Biochemist: The target is a bacterial OsmC family protein: MITSKITYNGELRTTCEHIRSGDSFKTDAPTDNNGLGQAFSPTDTVATALGSCMLTMMGIKANSLQIDLTDSSVEITKHMAPDPRRIIKIEANLSLPSAISDKHRKILIRIANTCPVLHSLHPDIEKIITFSWVR

The starting design is an 88-residue minibinder: GNGRVEIRLKGPMSPALQTFAMARIAAGDANETGTYDFTKYQRPEDVSREELEAMEEAYRENLEELGEDDPEFIREQREAIEELRRAQ

A model of the two together, with the target as the first chain:
Amino acid sequence: MITSKITYNGELRTTCEHIRSGDSFKTDAPTDNNGLGQAFSPTDTVATALGSCMLTMMGIKANSLQIDLTDSSVEITKHMAPDPRRIIKIEANLSLPSAISDKHRKILIRIANTCPVLHSLHPDIEKIITFSWVR
Amino acid sequence: GNGRVEIRLKGPMSPALQTFAMARIAAGDANETGTYDFTKYQRPEDVSREELEAMEEAYRENLEELGEDDPEFIREQREAIEELRRAQ
């Protein structure tokens, strides 16, 4: 089964359709690479996927621990390098509920670091992941 | 306090090194700035004998604390300790 279909819409924009669900999103080239920066760039989607993946893995484990992570968030900062143009660092700052025990915080941190996107990123990319239990 | 934890990762690390890193996080063994920095661990020999002994002690504590809530990690820790011993 095909995962997604990407259609080039012209003007350095694409529509990315998830085939099984019919859900979609658009990309635009960033302003420093000939685009208007009016949507996620392709490399923005790579960096953002790390944050989404970590929260998803934590959510799965939290359910088994009967912990509610609703409204937790991740702020992603992507850093690019030239020659070749590539991601070299991803900062991920997670904001999570404060009413979680120290034991469960450790488990959730470990689970976040098992996410398959993290394992799939190029090993030269530095990942700086910060967990703040402040909500 | 607020329980803020900062982790720095860079590949490549073998599965045993990755498990070593997570064992230190589970043990709360951060550096002086409160950061868990694993960017220097690229080969099994980068783990010192002292660090491996600390991991073995942490395994015993983690077995009691985490065992039923994180059994896959407990198994991974045991396997990593055995592998890292062979690299000594």

How does it sit?

Structural biologist: All structures and binding outcomes here are computed, not measured. The binder's first strand pairs with the target strand from K127 to F131, and the flanking loops reach target P123 and W133. Binder helices lie against the target helix carrying K103, K106 and R110, where the binder's D69, D70 and E76 form salt bridges.

Biochemist: What does V5I+D69E+F73M do to this parent?

Structural biologist: It ranks worse. Binder I5 keeps its backbone bond to target F131 but loses valine's contact with target I109. The longer E69 keeps the salt bridge to target K103 and adds a hydrogen bond to H104, while M73 still meets target R110. Poorer packing may be the cost, but no mutation is isolated.

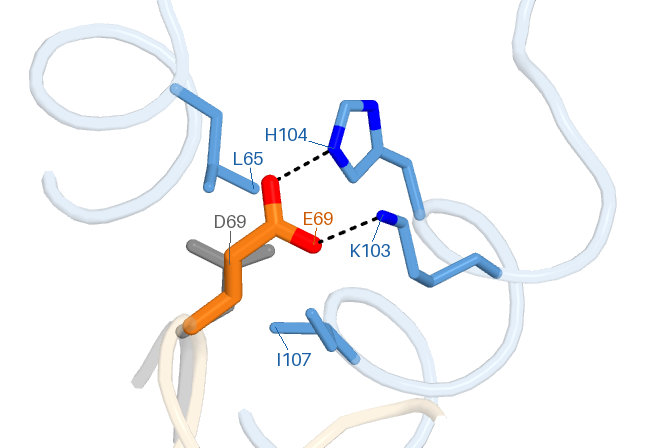
D69E near target L65, K103, H104 and I107, with the old side chain gray, the new one orange and target residues blue. Only one of the repeated predictions is pictured each time, with dashes for its possible hydrogen bonds; the text follows the consensus of the predictions, so the two can differ.

Biochemist: And E6H+I25F?

Structural biologist: Computed binding goes down sharply. Binder H6 leaves target I128 to hydrogen-bond with T130, and F25 rests against target K106 and I109, where isoleucine only grazed I109. The new contacts don't explain so large a drop.

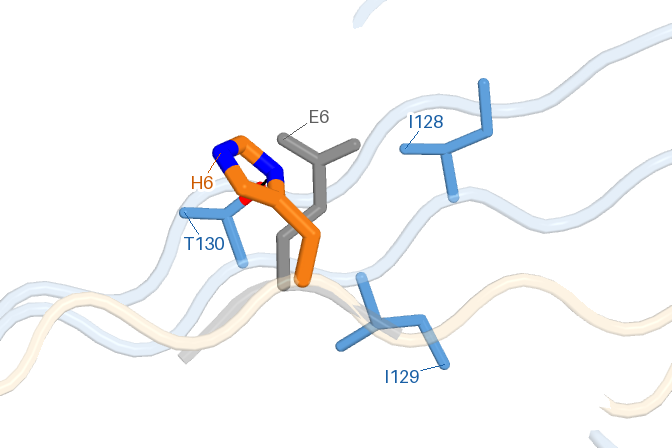
E6H beside target I128, I129 and T130.

Biochemist: What about N2H+E6Y?

Structural biologist: That is predicted to bind far more weakly. Binder position 2 stays peripheral, and Y6 still lies on target I128. However, binder G3 loses its hydrogen bond to target W133, and D69 loses target K61 and L65, suggesting effects well beyond the mutated sites.

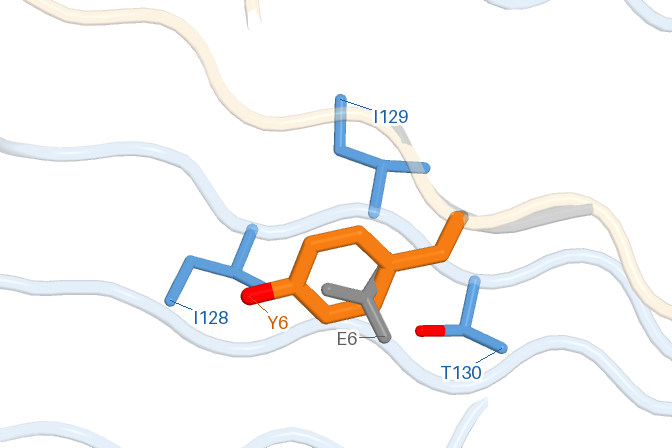
E6Y beside target I128, I129 and T130.

Biochemist: How does M22F+F73V fare?

Structural biologist: It ranks worse. The binder's F22 leaves target R110 for hydrophobic I109, L118 and F131, while V73 touches target R110 and I111. Meanwhile binder V5 loses target I109, and P12 loses target P123. The rigid ring may displace existing packing as it makes its own.

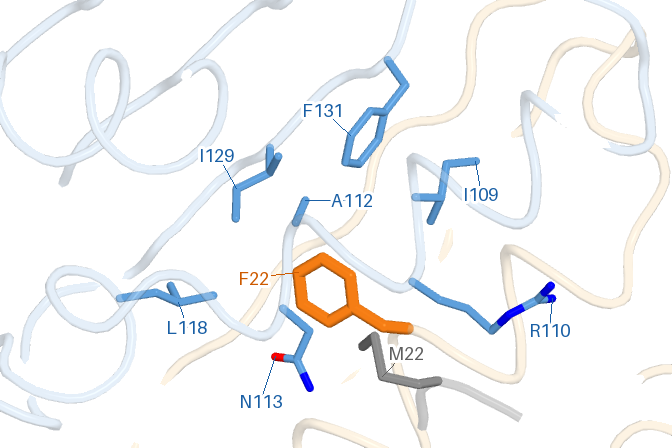
M22F among target I109, R110, N113, L118 and F131.

Biochemist: What comes of L9I+D70S+F73R?

Structural biologist: Computed binding is about unchanged, so the parent stays. Binder I9 preserves the backbone bond to target K127. S70 gives up the salt bridge to target R110, and R73 puts a positive charge beside that arginine. Both look unfavorable, but binder A30 gains contacts with target D102, R105 and K106, which may compensate.

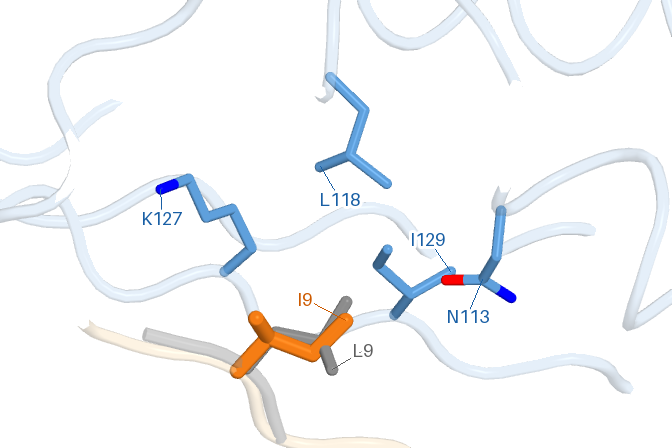
L9I near target N113, L118, K127 and I129.

Biochemist: And R8S+L9G?

Structural biologist: The pair is predicted to diminish binding. Serine at binder position 8 still touches target I128 but cannot replace arginine's salt bridge to E126, and binder K10 loses target D124. G9 keeps its backbone bond to target K127, though flexible glycine generally makes a strand less stable.

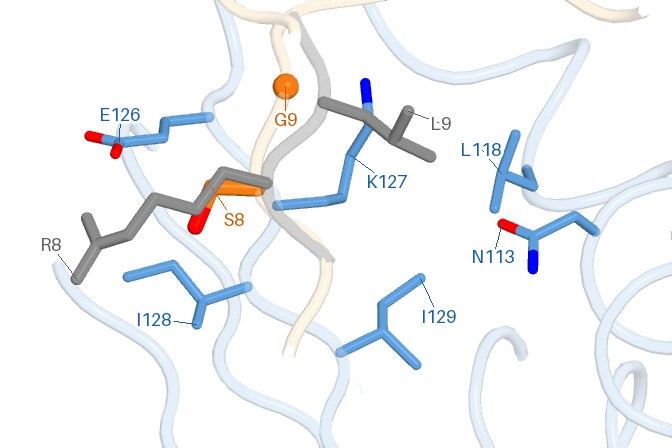
R8S and L9G near target E126, K127, I128 and I129.

Biochemist: What happens with K10A+G11K+F73V?

Structural biologist: It ranks far worse, and the binder cannot be placed reliably. In the parent, K10 lies against target D124, G11 bonds to the backbone of target P123, and F73 covers target R110. The loop may need glycine's backbone freedom, but there are no dependable new contacts to judge by.

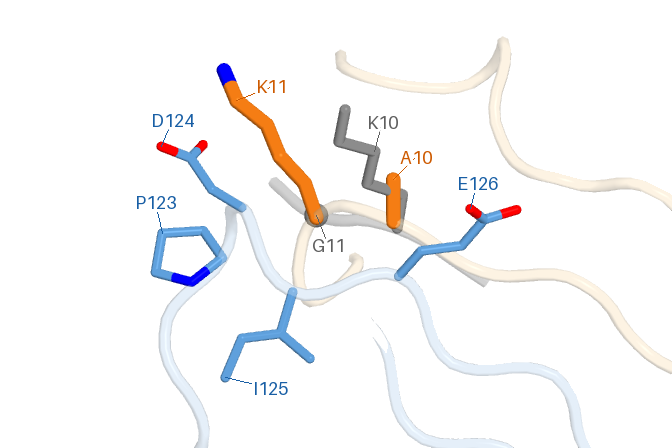
K10A and G11K by target P123, D124, I125 and E126.

Biochemist: How about E6F+I7T+D69E?

Structural biologist: Computed binding goes down steeply. Binder F6 stays on target I128, while binder R8 loses that contact. T7 keeps its strand pairing but trades hydrophobic contact with target F131 for a hydrogen bond to N113, possibly a poor exchange. E69 again reaches target H104.

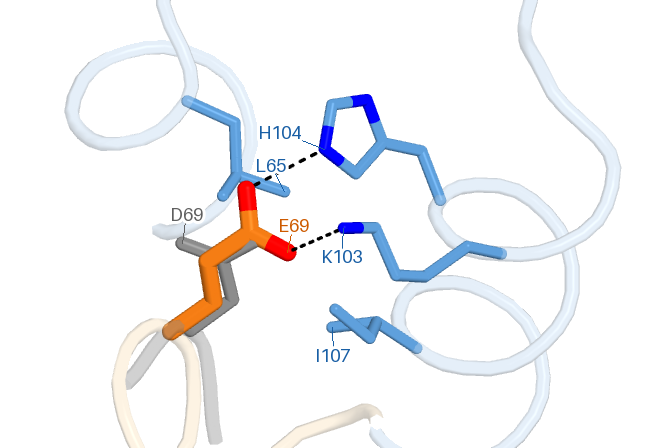
D69E near target L65, K103, H104 and I107.

Biochemist: And E6K+I25K+A26P?

Structural biologist: This one is predicted to bind more weakly. Binder K6 still touches target I128, but K25 loses isoleucine's slight contact with target I109, and P26 loses alanine's backbone bond to target K106. Proline disrupts helices, and extra lysines may suit this positively charged face poorly.

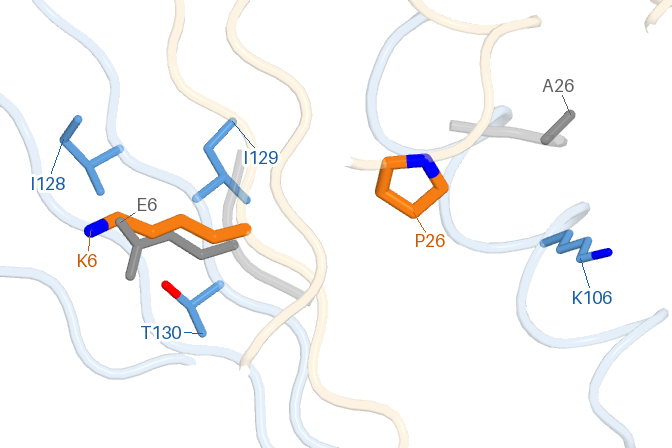
E6K and A26P with target K106, I128, I129 and T130.

Biochemist: What does G11I+P12E+A26D give?

Structural biologist: It ranks far worse, with no trustworthy placement on the target. The parent's G11 and P12 both meet target P123, and its A26 bonds to target K106. Both trials replacing G11 leave the pose uncertain, which suggests the loop depends on it, though it never changes alone.

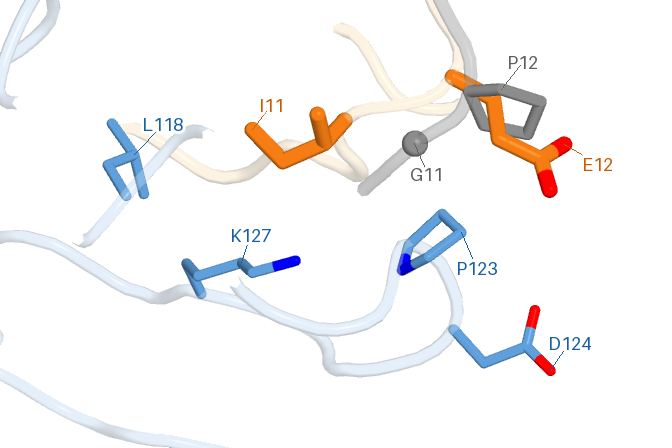
G11I and P12E near target L118, P123, D124 and K127.

Biochemist: What about I25D+D70W?

Structural biologist: That is predicted to diminish binding greatly. Binder D25, like isoleucine, only brushes target I109. W70 spreads across target I107, R110 and I111 but forfeits the salt bridge to R110. The earlier D70S trial lost that bridge without a net penalty, so tryptophan's bulk or the new charge at binder position 25 may matter more.

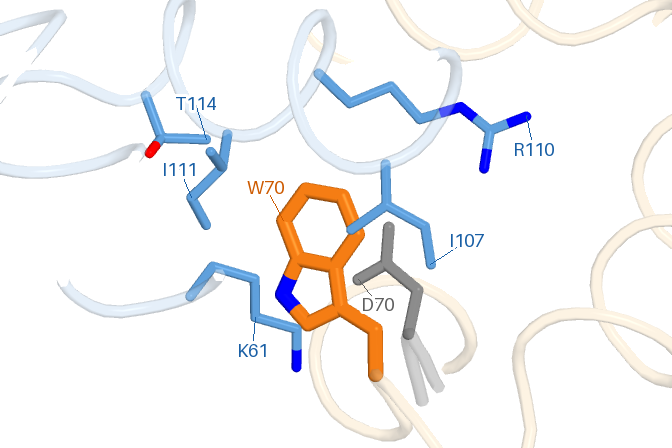
D70W among target K61, I107, R110, I111 and T114.

Biochemist: And N2Q+R4N?

Structural biologist: It ranks about level, and the parent is kept. Binder Q2 gains a backbone hydrogen bond with target R105. N4 leaves target T130 for S132 and bonds to the backbone of W133. This end of the strand seems to accept alternative polar contacts.

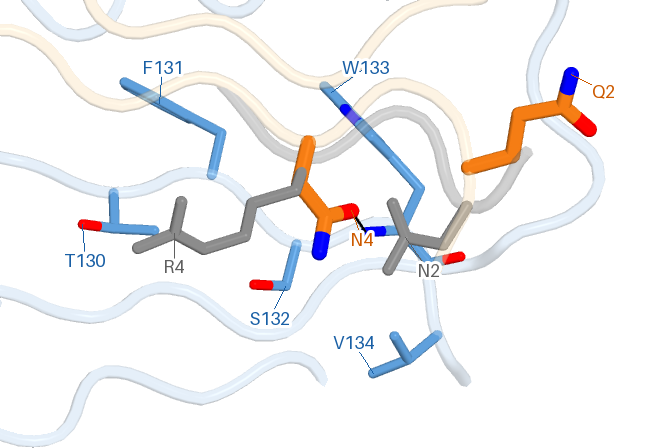
N2Q and R4N along target T130, F131, S132, W133 and V134.

Biochemist: How does M22Q+D69E+D70Y come out?

Structural biologist: Computed binding goes far down. Binder Q22 keeps target R110 but loses N113. Y70 lies against target K61, I107 and R110 without a salt bridge, and E69 now loses its bonds to target K61 and K103. Since E69 kept those in earlier trials, the neighboring tyrosine may be crowding it out.

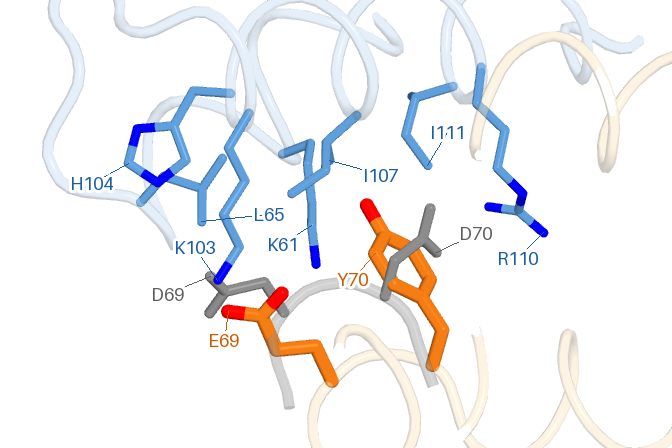
D69E and D70Y near target K61, K103, I107 and R110.

Biochemist: What does G1S+V5T do?

Structural biologist: It ranks better and becomes the parent. Binder S1 just brushes target R105. Threonine, shaped much like valine, keeps both the contact with target I109 and the backbone bond to F131. Elsewhere, binder G3 now pairs backbone to backbone with target W133, and A30 engages target D102 and R105. The gain may come from this subtle reseating.

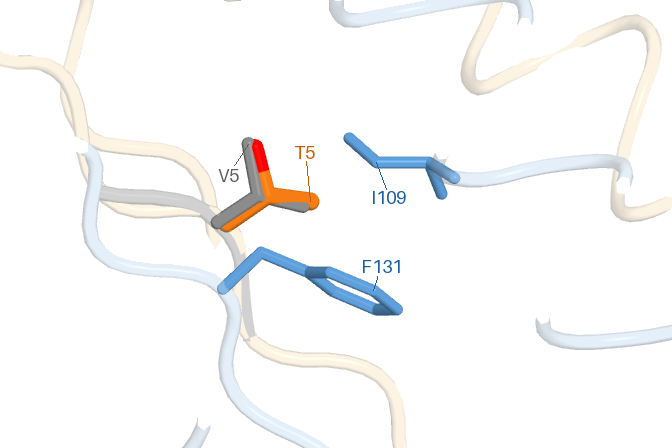
V5T beside target I109 and F131.

Biochemist: From that parent, what about K10Y+E65Q+L66Q?

Structural biologist: It is predicted to bind much more weakly, and the pose moves. Binder Y10 still meets target D124 and E126, but both glutamines lose steady contact. The parent's E65 forms a salt bridge with target K106, despite sitting near acidic D102, and its L66 lies against target K103 and I107. Losing that charged and hydrophobic hold plausibly frees the helix.

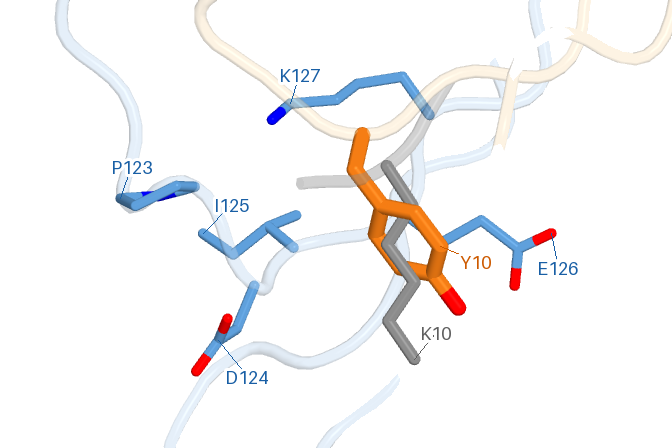
K10Y near target P123, D124, E126 and K127.

Biochemist: And R4Y+Q18N?

Structural biologist: That ranks far worse. Binder Y4 stays on target T130 but lacks the hydrogen bond this parent's arginine makes to S132, while position 18 remains marginal. Binder G28 and A30 also lose their backbone bonds to target K106 and D102 respectively, so a loosened loop may contribute.

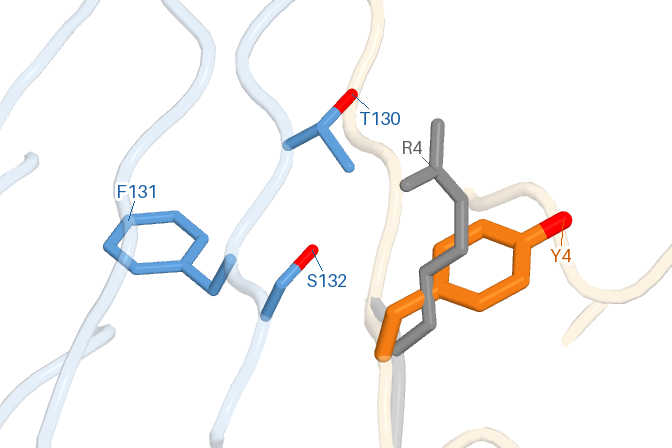
R4Y beside target T130, F131 and S132.

Biochemist: What follows from T5Q+A30M+G34R?

Structural biologist: The combination is predicted to boost binding and becomes the parent. Binder Q5 keeps target I109 and F131 and adds a hydrogen bond to W133. M30 lays its longer side chain against target D102, R105 and K106, adding a backbone bond with R105. R34 makes no lasting contact. The gains at binder positions 5 and 30 may outweigh the loss of R8's salt bridge to target E126, though neither is isolated.

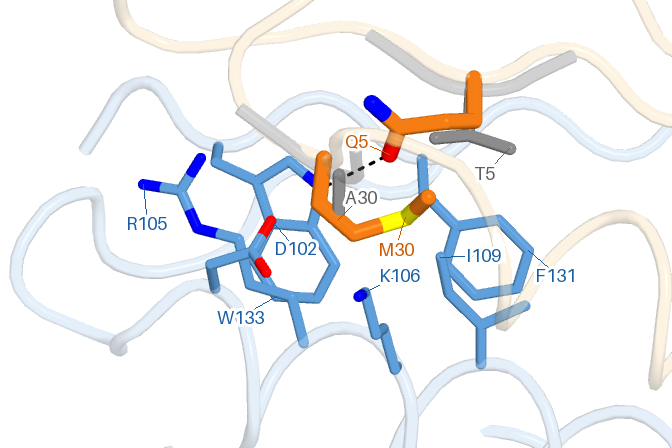
T5Q and A30M near target D102, R105, K106, I109 and W133.

Biochemist: Which design is best overall?

Structural biologist: That one, which carries G1S+V5Q+A30M+G34R relative to the start. It ranks far better than the starting design and has a confidently predicted interface.

Its sequence is: SNGRQEIRLKGPMSPALQTFAMARIAAGDMNETRTYDFTKYQRPEDVSREELEAMEEAYRENLEELGEDDPEFIREQREAIEELRRAQ

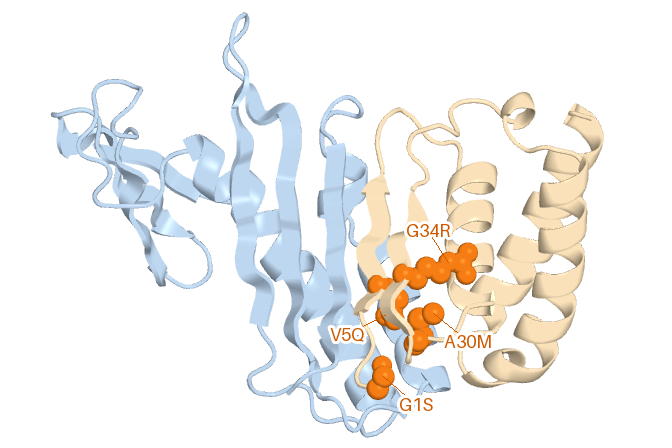
The final complex, with the target pale blue, the binder pale orange and side chains differing from the start as orange spheres.

Biochemist: So what does this target want from a binder?

Structural biologist: The predictions favor a strand paired with the target's through binder positions 5, 7 and 9, with hydrophobic I7 against target F131 and a G11–P12 loop at target P123. Binder position 5 does well with a polar side chain that still touches target I109, such as glutamine reaching W133.

Along the target helix, they favor flexible methionines at binder positions 22 and 30, hydrophobic L66 against target I107, and acidic side chains facing positive charges: binder E65 to target K106, D69 to K103, and D70 and E76 to R110.

They disfavor designs that put aromatics at binder positions 6 or 70, replace G11, or turn both E65 and L66 into glutamine. Because mutations always come in groups, these preferences are inferences, but added contacts alone are a poor guide: the better-ranked designs add theirs while keeping the strand pairing and the hold on the target helix.